# A nanobody against a bacterial Uma2 family endonuclease

The target is a bacterial endonuclease of the Uma2 family. Its binding site combines the end of a helix with neighbouring strands and loops.

Target sequence: MNPQDSPRQRTTRRFRPMVTTTRLMTAEELLNLPDDGFRYELIRGKLRKRLPAGQTHGEYAMNISLSLGGYAKTNRLGKSYIADTGYILATDPDHVLAPDFAFISNERLSEIGESDGFAQGAPDIAVEVISPNDRYTEVEEKVEDWLNAGCRAVIIVNPRRGTVNLHRSPTDMTTLTESDTLELDDIVPGWQMPVQDIFE

The binder is a nanobody (VHH) of 113 residues, with three binding loops, CDR1 to CDR3.

Starting sequence: QVQLQESGGGLVQPGGSLRLSCAASGTDSKLYGMGWYRQAPGKERELVASITYNGRTDYAESVEGRFTISRDNVKNTLYLQMNSLKPEDTAMYYCRDNARRSWGQGTQVTVSS

This is the structural model for those sequences.
Amino acid sequence: MNPQDSPRQRTTRRFRPMVTTTRLMTAEELLNLPDDGFRYELIRGKLRKRLPAGQTHGEYAMNISLSLGGYAKTNRLGKSYIADTGYILATDPDHVLAPDFAFISNERLSEIGESDGFAQGAPDIAVEVISPNDRYTEVEEKVEDWLNAGCRAVIIVNPRRGTVNLHRSPTDMTTLTESDTLELDDIVPGWQMPVQDIFE
Amino acid sequence: QVQLQESGGGLVQPGGSLRLSCAASGTDSKLYGMGWYRQAPGKERELVASITYNGRTDYAESVEGRFTISRDNVKNTLYLQMNSLKPEDTAMYYCRDNARRSWGQGTQVTVSS
Repeated sequence: MNPQDSPRQRTTRRFRPMVTTTRLMTAEELLNLPDDGFRYELIRGKLRKRLPAGQTHGEYAMNISLSLGGYAKTNRLGKSYIADTGYILATDPDHVLAPDFAFISNERLSEIGESDGFAQGAPDIAVEVISPNDRYTEVEEKVEDWLNAGCRAVIIVNPRRGTVNLHRSPTDMTTLTESDTLELDDIVPGWQMPVQDIFE
Repeated sequence: QVQLQESGGGLVQPGGSLRLSCAASGTDSKLYGMGWYRQAPGKERELVASITYNGRTDYAESVEGRFTISRDNVKNTLYLQMNSLKPEDTAMYYCRDNARRSWGQGTQVTVSS
């Protein structure tokens, strides 16, 4: 139990402990934040604001979501989730990410369950579409965080380069170009998506 | 906070074996992605082996084939089996919770005749 967590009233006008103190935010506190029009992630107890996605980012995220999510649903392989769904990747301090798309296999669902709140663990597949404001080091840290929490594949879509980086472990990364086909037969058997289709 | 405690280090002859353990304790002792790192005197700390929650492993070239990382998710314990030890394996060995970015206190491994 984090001894710094105490019962609090949740209001839009509630002071939050100032950022430089010892108090770290929990996933439950994040879930119950008053709606101020923004989305947030929780980075080892610290809030990180998310800006609305641009049109191109939304298009590319939708293309891969439709292909992968549609296939997985039709074949009853698990459940897929669109952007702004939160995943608790670690606790104490709490770490919550919200990818552009995620897939959770039936096996993983039986392990972590389902809830009205954030998913209680990593998905099998997480997809992130790079936006122009993303820093290289931030993307690398997210990939590590996904993998360390148990994600089996992390797909990083780079619209500027027209590429996909497929991460299977900290040392196992494959770069796919527009002439390549994205597959994950160990997780989503039989699914294929030409990389160029993500960008069309 | 998770607290990590290493054990199993010691003095061993070249060619010998040791098994290191890293036990997690505290309010939330669930282990996520974990790693073993080592630091010899005067050198920077380096990765020895890592393991994901689902059991996928990676090894430094210098130890591949000789060391085996494993985990017990019921006991929340990380292991490093070290075989065919060499003098250059002499170092302080640390376990790390890579998701929480936290370190254990270390256990000394010394390989000498």

All structures and outcomes here come from computation, and none from measurement. Residues are numbered sequentially along each chain, not by an antibody scheme. Each variant is built on and compared with the reference, meaning the best design up to that point.

## CDR1 and CDR2 around target Asn148

The first variant is Gly33→Tyr/Asn54→Tyr. Binder Gly33, in CDR1, shares a backbone hydrogen bond with target Asn148. Binder Asn54, in CDR2, rests against target Gly150 and hydrogen-bonds to its backbone. With these substitutions, the predicted association with the target seems to deteriorate sharply. The binder can no longer be placed reliably. Two large rings may be too much where the chains run so close, but the effects of the two cannot be separated.

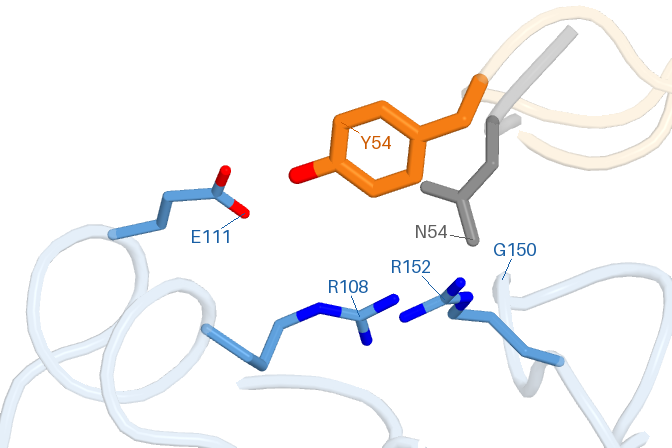
Asn54→Tyr, laid onto the earlier design's pose, with the old side chain in gray, the new one in orange, and target Arg108, Glu111, Gly150 and Arg152 in blue. These views use one predicted model apiece and draw its polar contacts as dashes; only those that persist from model to model count as bonds in the text.

Tyr53→Phe removes the hydroxyl from a CDR2 residue that only grazes target Asn148, Ala149 and Gly150. Per the model, this probably boosts affinity for the target, and the variant becomes the reference. Phe53 packs against target Ala149, and its backbone hydrogen-bonds to that of Asn148. The less polar ring may settle more easily on the alanine methyl group, drawing the two backbones together.

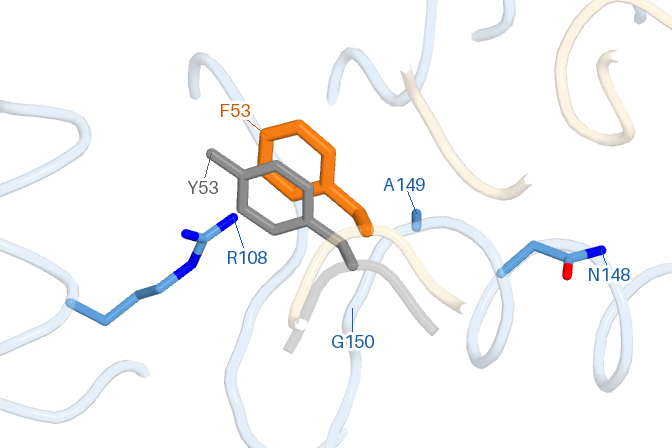
Tyr53→Phe beside target Arg108, Asn148, Ala149 and Gly150.

Tyr is next tried at the adjacent CDR2 position, where Thr52 lightly touches target Leu147 and Asn148. Bearing the Thr52→Tyr substitution, the binder is predicted to bind less strongly, so Thr52 stays. No dependable pose emerges. One possible reason is that the space beside the helix end accommodates threonine but not an aromatic ring.

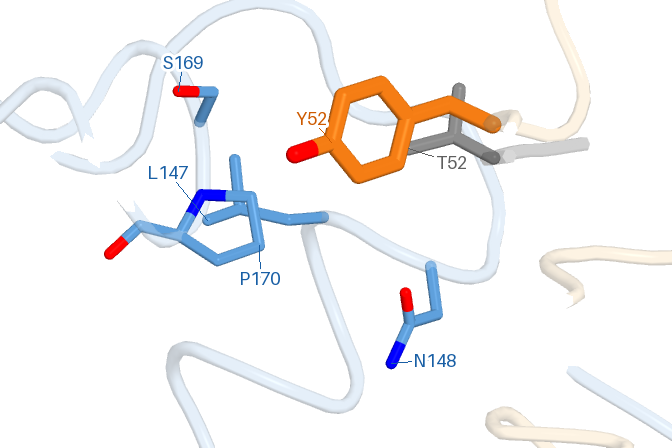
Thr52→Tyr with target Leu147, Asn148, Ser169 and Pro170.

## The flanking segments near target Ala90 and Ser169

Tyr32→Leu replaces a CDR1 ring that lies against target Leu89 and Ala90. Where this substitution is made, computed affinity drops steeply, and the binder's position becomes uncertain. Leucine is hydrophobic too, so the result suggests that this patch needs the broad, flat face of a ring, which a branched chain cannot supply.

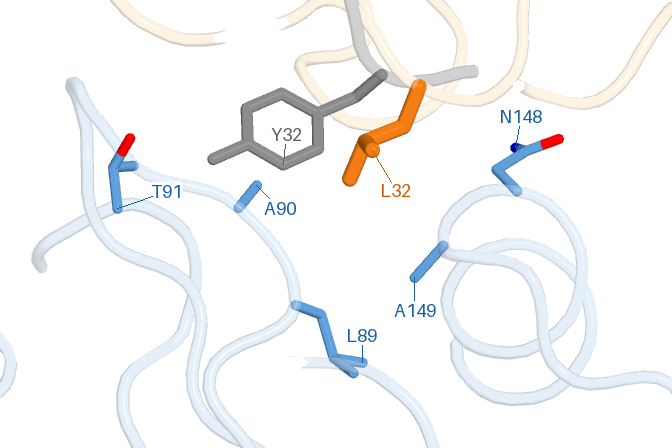
Tyr32→Leu with target Leu89, Ala90, Thr91, Asn148 and Ala149.

Arg100→Lys, in CDR3, exchanges one positive residue for another. The arginine hydrogen-bonds to the backbone of target Thr91 and leans on Pro93. With lysine, the modelled association seems to deteriorate greatly, leaving no trustworthy structure to inspect. Charge alone appears insufficient. Arginine's flat guanidinium group can donate hydrogen bonds in several directions while packing against a neighbour, which lysine's amine probably cannot reproduce.

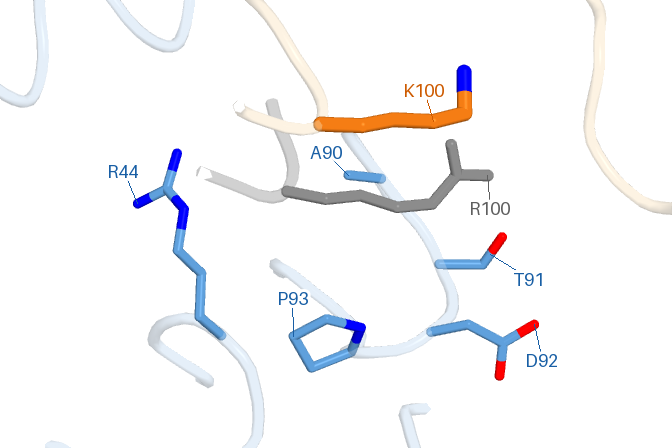
Arg100→Lys with target Arg44, Thr91, Asp92 and Pro93.

Asp58→Val alters a CDR2 residue that sits against target Pro170 and Thr171 and hydrogen-bonds to the latter. Per the model, it probably lowers affinity for the target. Val58 merely brushes target Ser169, Pro170 and Thr171. Its side chain cannot accept a hydrogen bond, and it apparently gains no packing to make up for that.

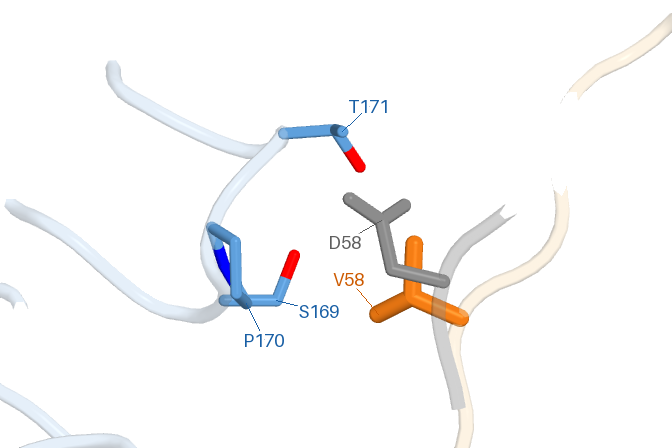
Asp58→Val beside target Ser169, Pro170 and Thr171.

Tyr32→Arg puts a long, charged side chain in place of the CDR1 ring on target Leu89 and Ala90. Bearing this substitution, the binder is expected to bind far less strongly. Its placement is unresolved, but a flexible cation is a plausible mismatch for two nonpolar residues. Like leucine, it also lacks an aromatic ring.

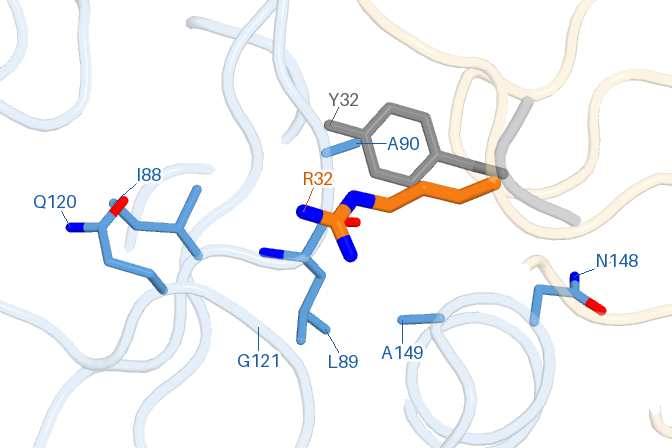
Tyr32→Arg with target Ile88, Leu89, Ala90, Gln120 and Asn148.

Arg56→Tyr removes a CDR2 positive charge that, in the current reference, lies near two others, target Arg152 and Arg168. Where this substitution is made, predicted affinity slips, and Arg56 is kept. Tyr56 packs against target Ser169. Relieving repulsion between like charges would ordinarily help, so the contacts do not explain this result.

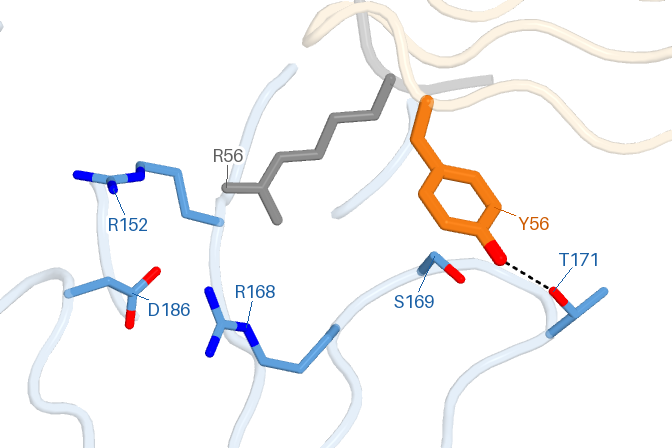
Arg56→Tyr with target Arg152, Arg168, Ser169, Thr171 and Asp186.

Tyr32→Phe keeps the CDR1 ring that meets target Leu89 and Ala90 and deletes its hydroxyl. With this substitution, the computed association seems to improve greatly, and Phe32 joins Phe53 in the reference. The ring now lies on target Ala90 and Thr91. Two hydrogen bonds disappear, one from binder Asp28 to target Thr91 and one between the backbones of binder Gly33 and target Asn148. A ring with no hydroxyl to accommodate may seat well enough to outweigh both losses.

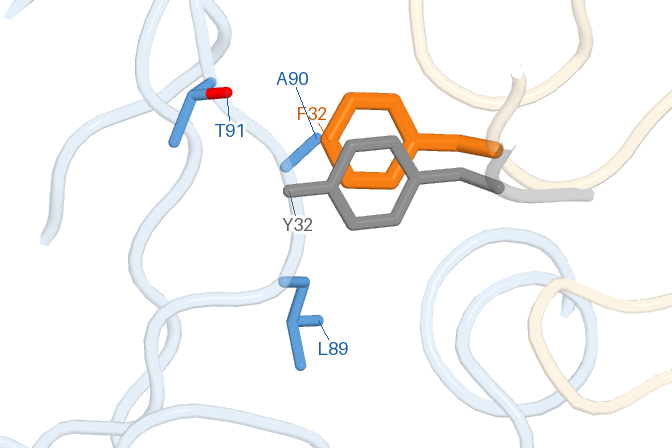
Tyr32→Phe beside target Leu89, Ala90 and Thr91.

## CDR1 and CDR2 across the site

Asp28→Leu/Asn54→Tyr changes both loops. Binder Asp28, in CDR1, now touches target Asp92, which is also negative, while binder Asn54 hydrogen-bonds to the backbone of target Gly150. Per the model, the pair probably lowers affinity by a wide margin, and no reliable complex is obtained. Both variants containing Tyr54 fare badly, which casts suspicion on losing the asparagine's hydrogen bond, but neither tests that substitution alone.

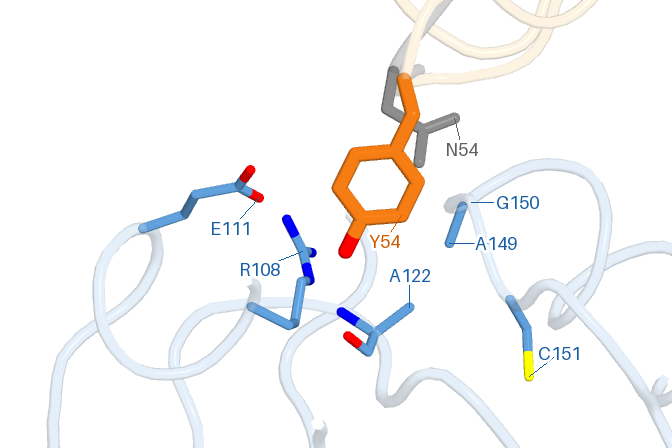
Asn54→Tyr, laid onto the earlier design's pose, with target Arg108, Glu111, Ala149, Gly150 and Cys151.

Thr52→Leu enlarges a CDR2 residue that in this reference rests on target Asn148. Bearing this substitution, the binder is predicted to bind much less strongly. Leu52 contacts target Leu147 instead, and binder Phe32 loses its contact with target Thr91. Binder Arg56 leaves target Arg152 for Arg168 and a salt bridge with Asp172, and binder Gly33 regains its backbone bond to target Asn148. The larger side chain seems to shift the whole binder, at a cost that the added polar contacts do not repay.

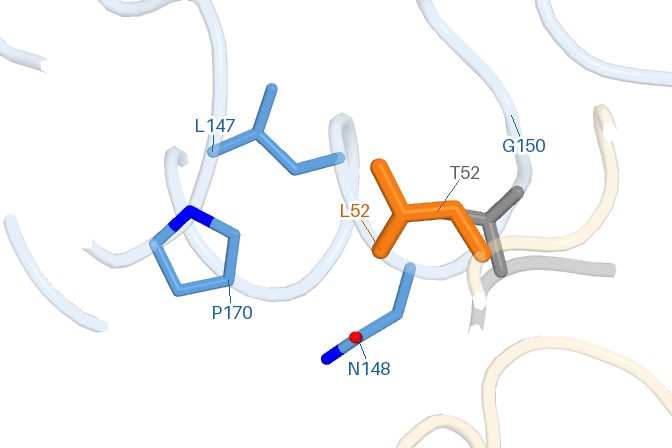
Thr52→Leu with target Leu147, Asn148, Gly150 and Pro170.

Phe53→Thr/Tyr59→Gln replaces two CDR2 aromatics. Phe53 has its backbone bond to target Asn148 and packs against Ala149, whereas Tyr59 only skims target Thr171. Where these substitutions are made, modelled affinity climbs, and both enter the reference. Thr53 keeps the phenylalanine's contacts and adds a side-chain hydrogen bond to the backbone of target Asn148. Gln59 has no lasting contact with the target. A short hydroxyl-bearing side chain suits exposed backbone at a helix end, so the new bond is a plausible cause, although the gain belongs to the pair.

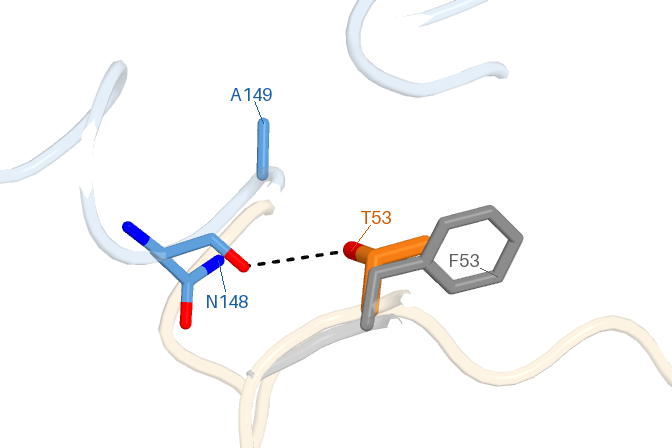
Phe53→Thr beside target Asn148 and Ala149.

Thr27→Leu changes a CDR1 residue in marginal contact with target Asp92. With this substitution, the predicted association seems to hold, and the reference keeps Thr27. Leu27 makes no persistent contact with the target, which suggests that this position lies at the rim and contributes little.

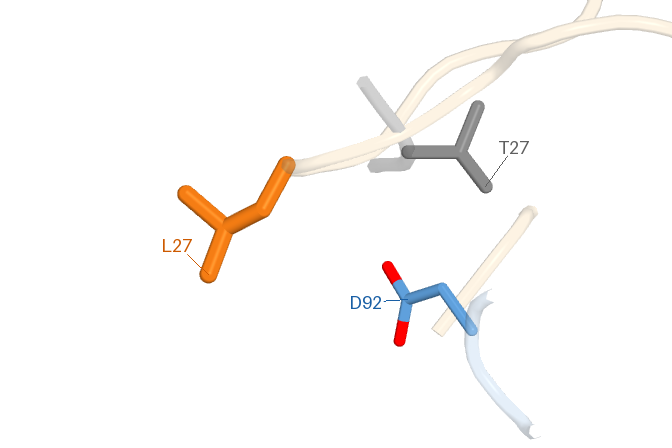
Thr27→Leu near target Asp92.

Phe32→Tyr/Asp58→Gln restores the hydroxyl on the CDR1 ring and puts a longer, neutral side chain in CDR2. Phe32 lies on target Ala90 and Thr91. Asp58 fits against target Ser169 to Thr171, hydrogen-bonding to both hydroxyls and to the Thr171 backbone. Per the model, the pair probably lowers affinity severely, and the pose is no longer well defined. The earlier comparison of tyrosine and phenylalanine makes position 32 a likely contributor. Glutamine may also disrupt the aspartate's bonds, but its share is unknown.

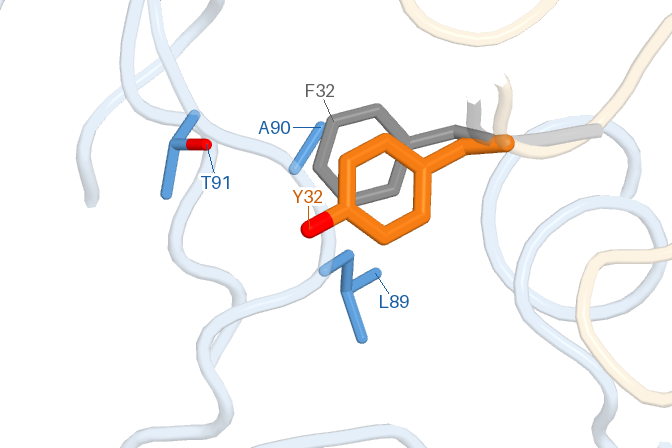
Phe32→Tyr, laid onto the earlier design's pose, with target Leu89, Ala90 and Thr91.

## Along the target helix from Glu144 to Asn148

Thr52→Gln places a longer polar residue where the CDR2 threonine meets target Asn148. Bearing this substitution, the binder is expected to bind less strongly. Gln52 hydrogen-bonds to the backbone of target Leu147 and touches Leu147, Asn148 and Gly150, so the contacts alone do not account for the decline. Tyrosine, leucine and glutamine are all larger than threonine, which points to a preference for a compact residue here.

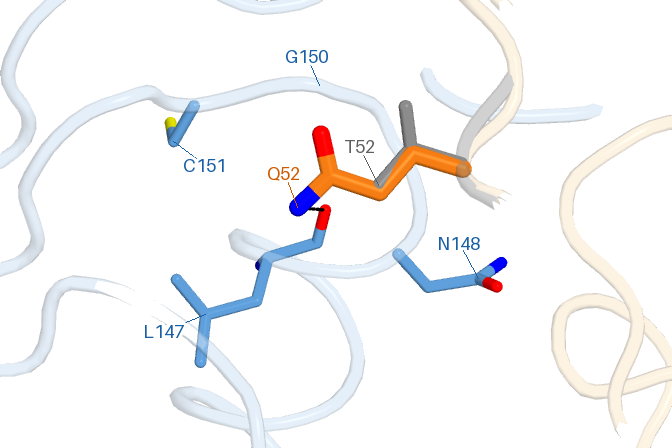
Thr52→Gln with target Leu147, Asn148, Gly150 and Cys151.

Arg96→Phe replaces a CDR3 residue that forms a salt bridge with target Glu144. Where this substitution is made, computed affinity falls. Phe96 finds no stable partner on the target, although binder Asn98 gains a hydrogen bond to target Asn148. The lost charge pair is probably worth more than that bond.

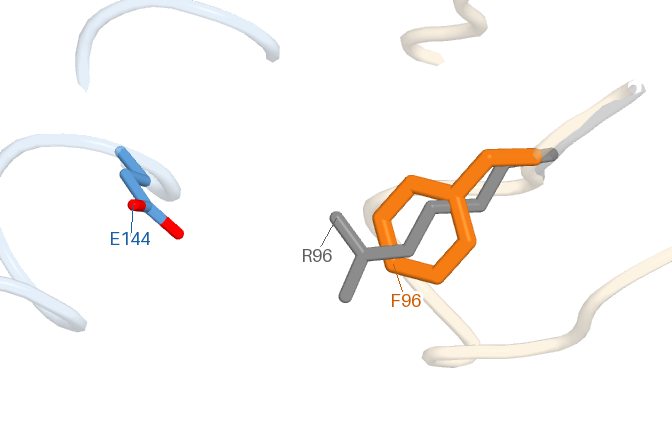
Arg96→Phe near target Glu144.

Gly33→Thr adds a small, branched side chain to CDR1, where the glycine now makes only glancing contact with target Asn148. With this substitution, the modelled association seems to deteriorate sharply, and the binder has no convincing placement. Glycine may matter for the room it leaves or the backbone shape it permits, even though it touches little.

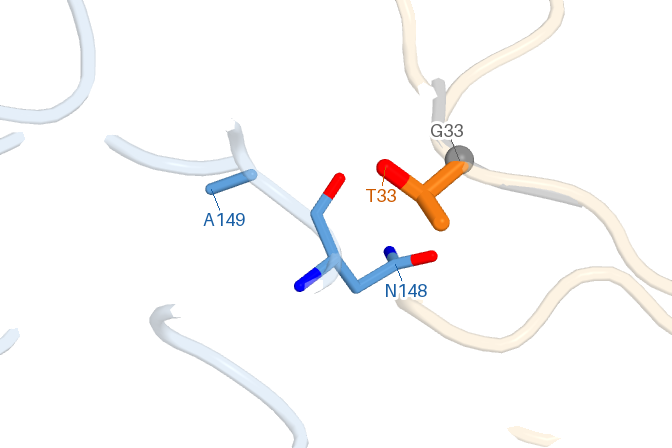
Gly33→Thr, laid onto the earlier design's pose, with target Asn148 and Ala149.

Gly33→Leu puts a larger, nonpolar side chain at the same position beside target Asn148. Per the model, this probably lowers affinity greatly, and Gly33 is retained. Again no pose is dependable. Since polar and nonpolar replacements fare alike, space or loop geometry is a likelier constraint than polarity.

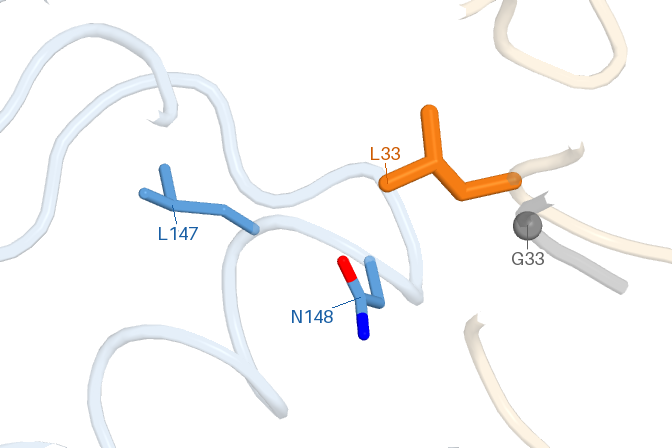
Gly33→Leu with target Leu147 and Asn148.

## The interface as a whole

The best design carries Tyr32→Phe/Tyr53→Thr/Tyr59→Gln relative to the start. It is predicted to bind far better than the starting nanobody, and its interface is modelled with confidence.

Final sequence: QVQLQESGGGLVQPGGSLRLSCAASGTDSKLFGMGWYRQAPGKERELVASITTNGRTDQAESVEGRFTISRDNVKNTLYLQMNSLKPEDTAMYYCRDNARRSWGQGTQVTVSS

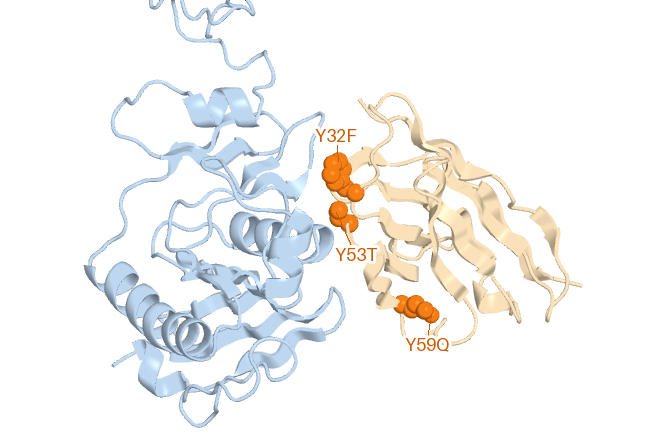
The whole final complex, with the target in pale blue, the binder in pale orange and the side chains that differ from the start as orange spheres.

In CDR1, the predictions favor an aromatic ring without a hydroxyl, Phe32, against target Ala90 and Thr91, followed by glycine at 33. In CDR2 they favor compact polar residues. Thr52 packs against target Asn148, Thr53 (introduced together with Gln59) hydrogen-bonds to that residue's backbone, and Asp58 bonds to target Ser169 and Thr171. Binder Arg56 is preferred to tyrosine despite its positive neighbours, while position 27 accepts threonine or leucine about equally.

In CDR3, the predictions favor arginine at 96, to pair with target Glu144, and at 100, to bond to the backbone of target Thr91 and Asp92. Binder Arg101 forms modelled salt bridges with target Glu141, Glu144 and Asp145, although no variant tests it.

The changes to avoid, according to the predictions, are adding a side chain at 33, enlarging 52, replacing the ring at 32 with leucine or arginine, and using lysine at 100. Hydrophobic replacements for the charged residues at 58 and 96 are also disfavored. Asn54 is a safer choice than tyrosine, though that evidence comes only from paired substitutions.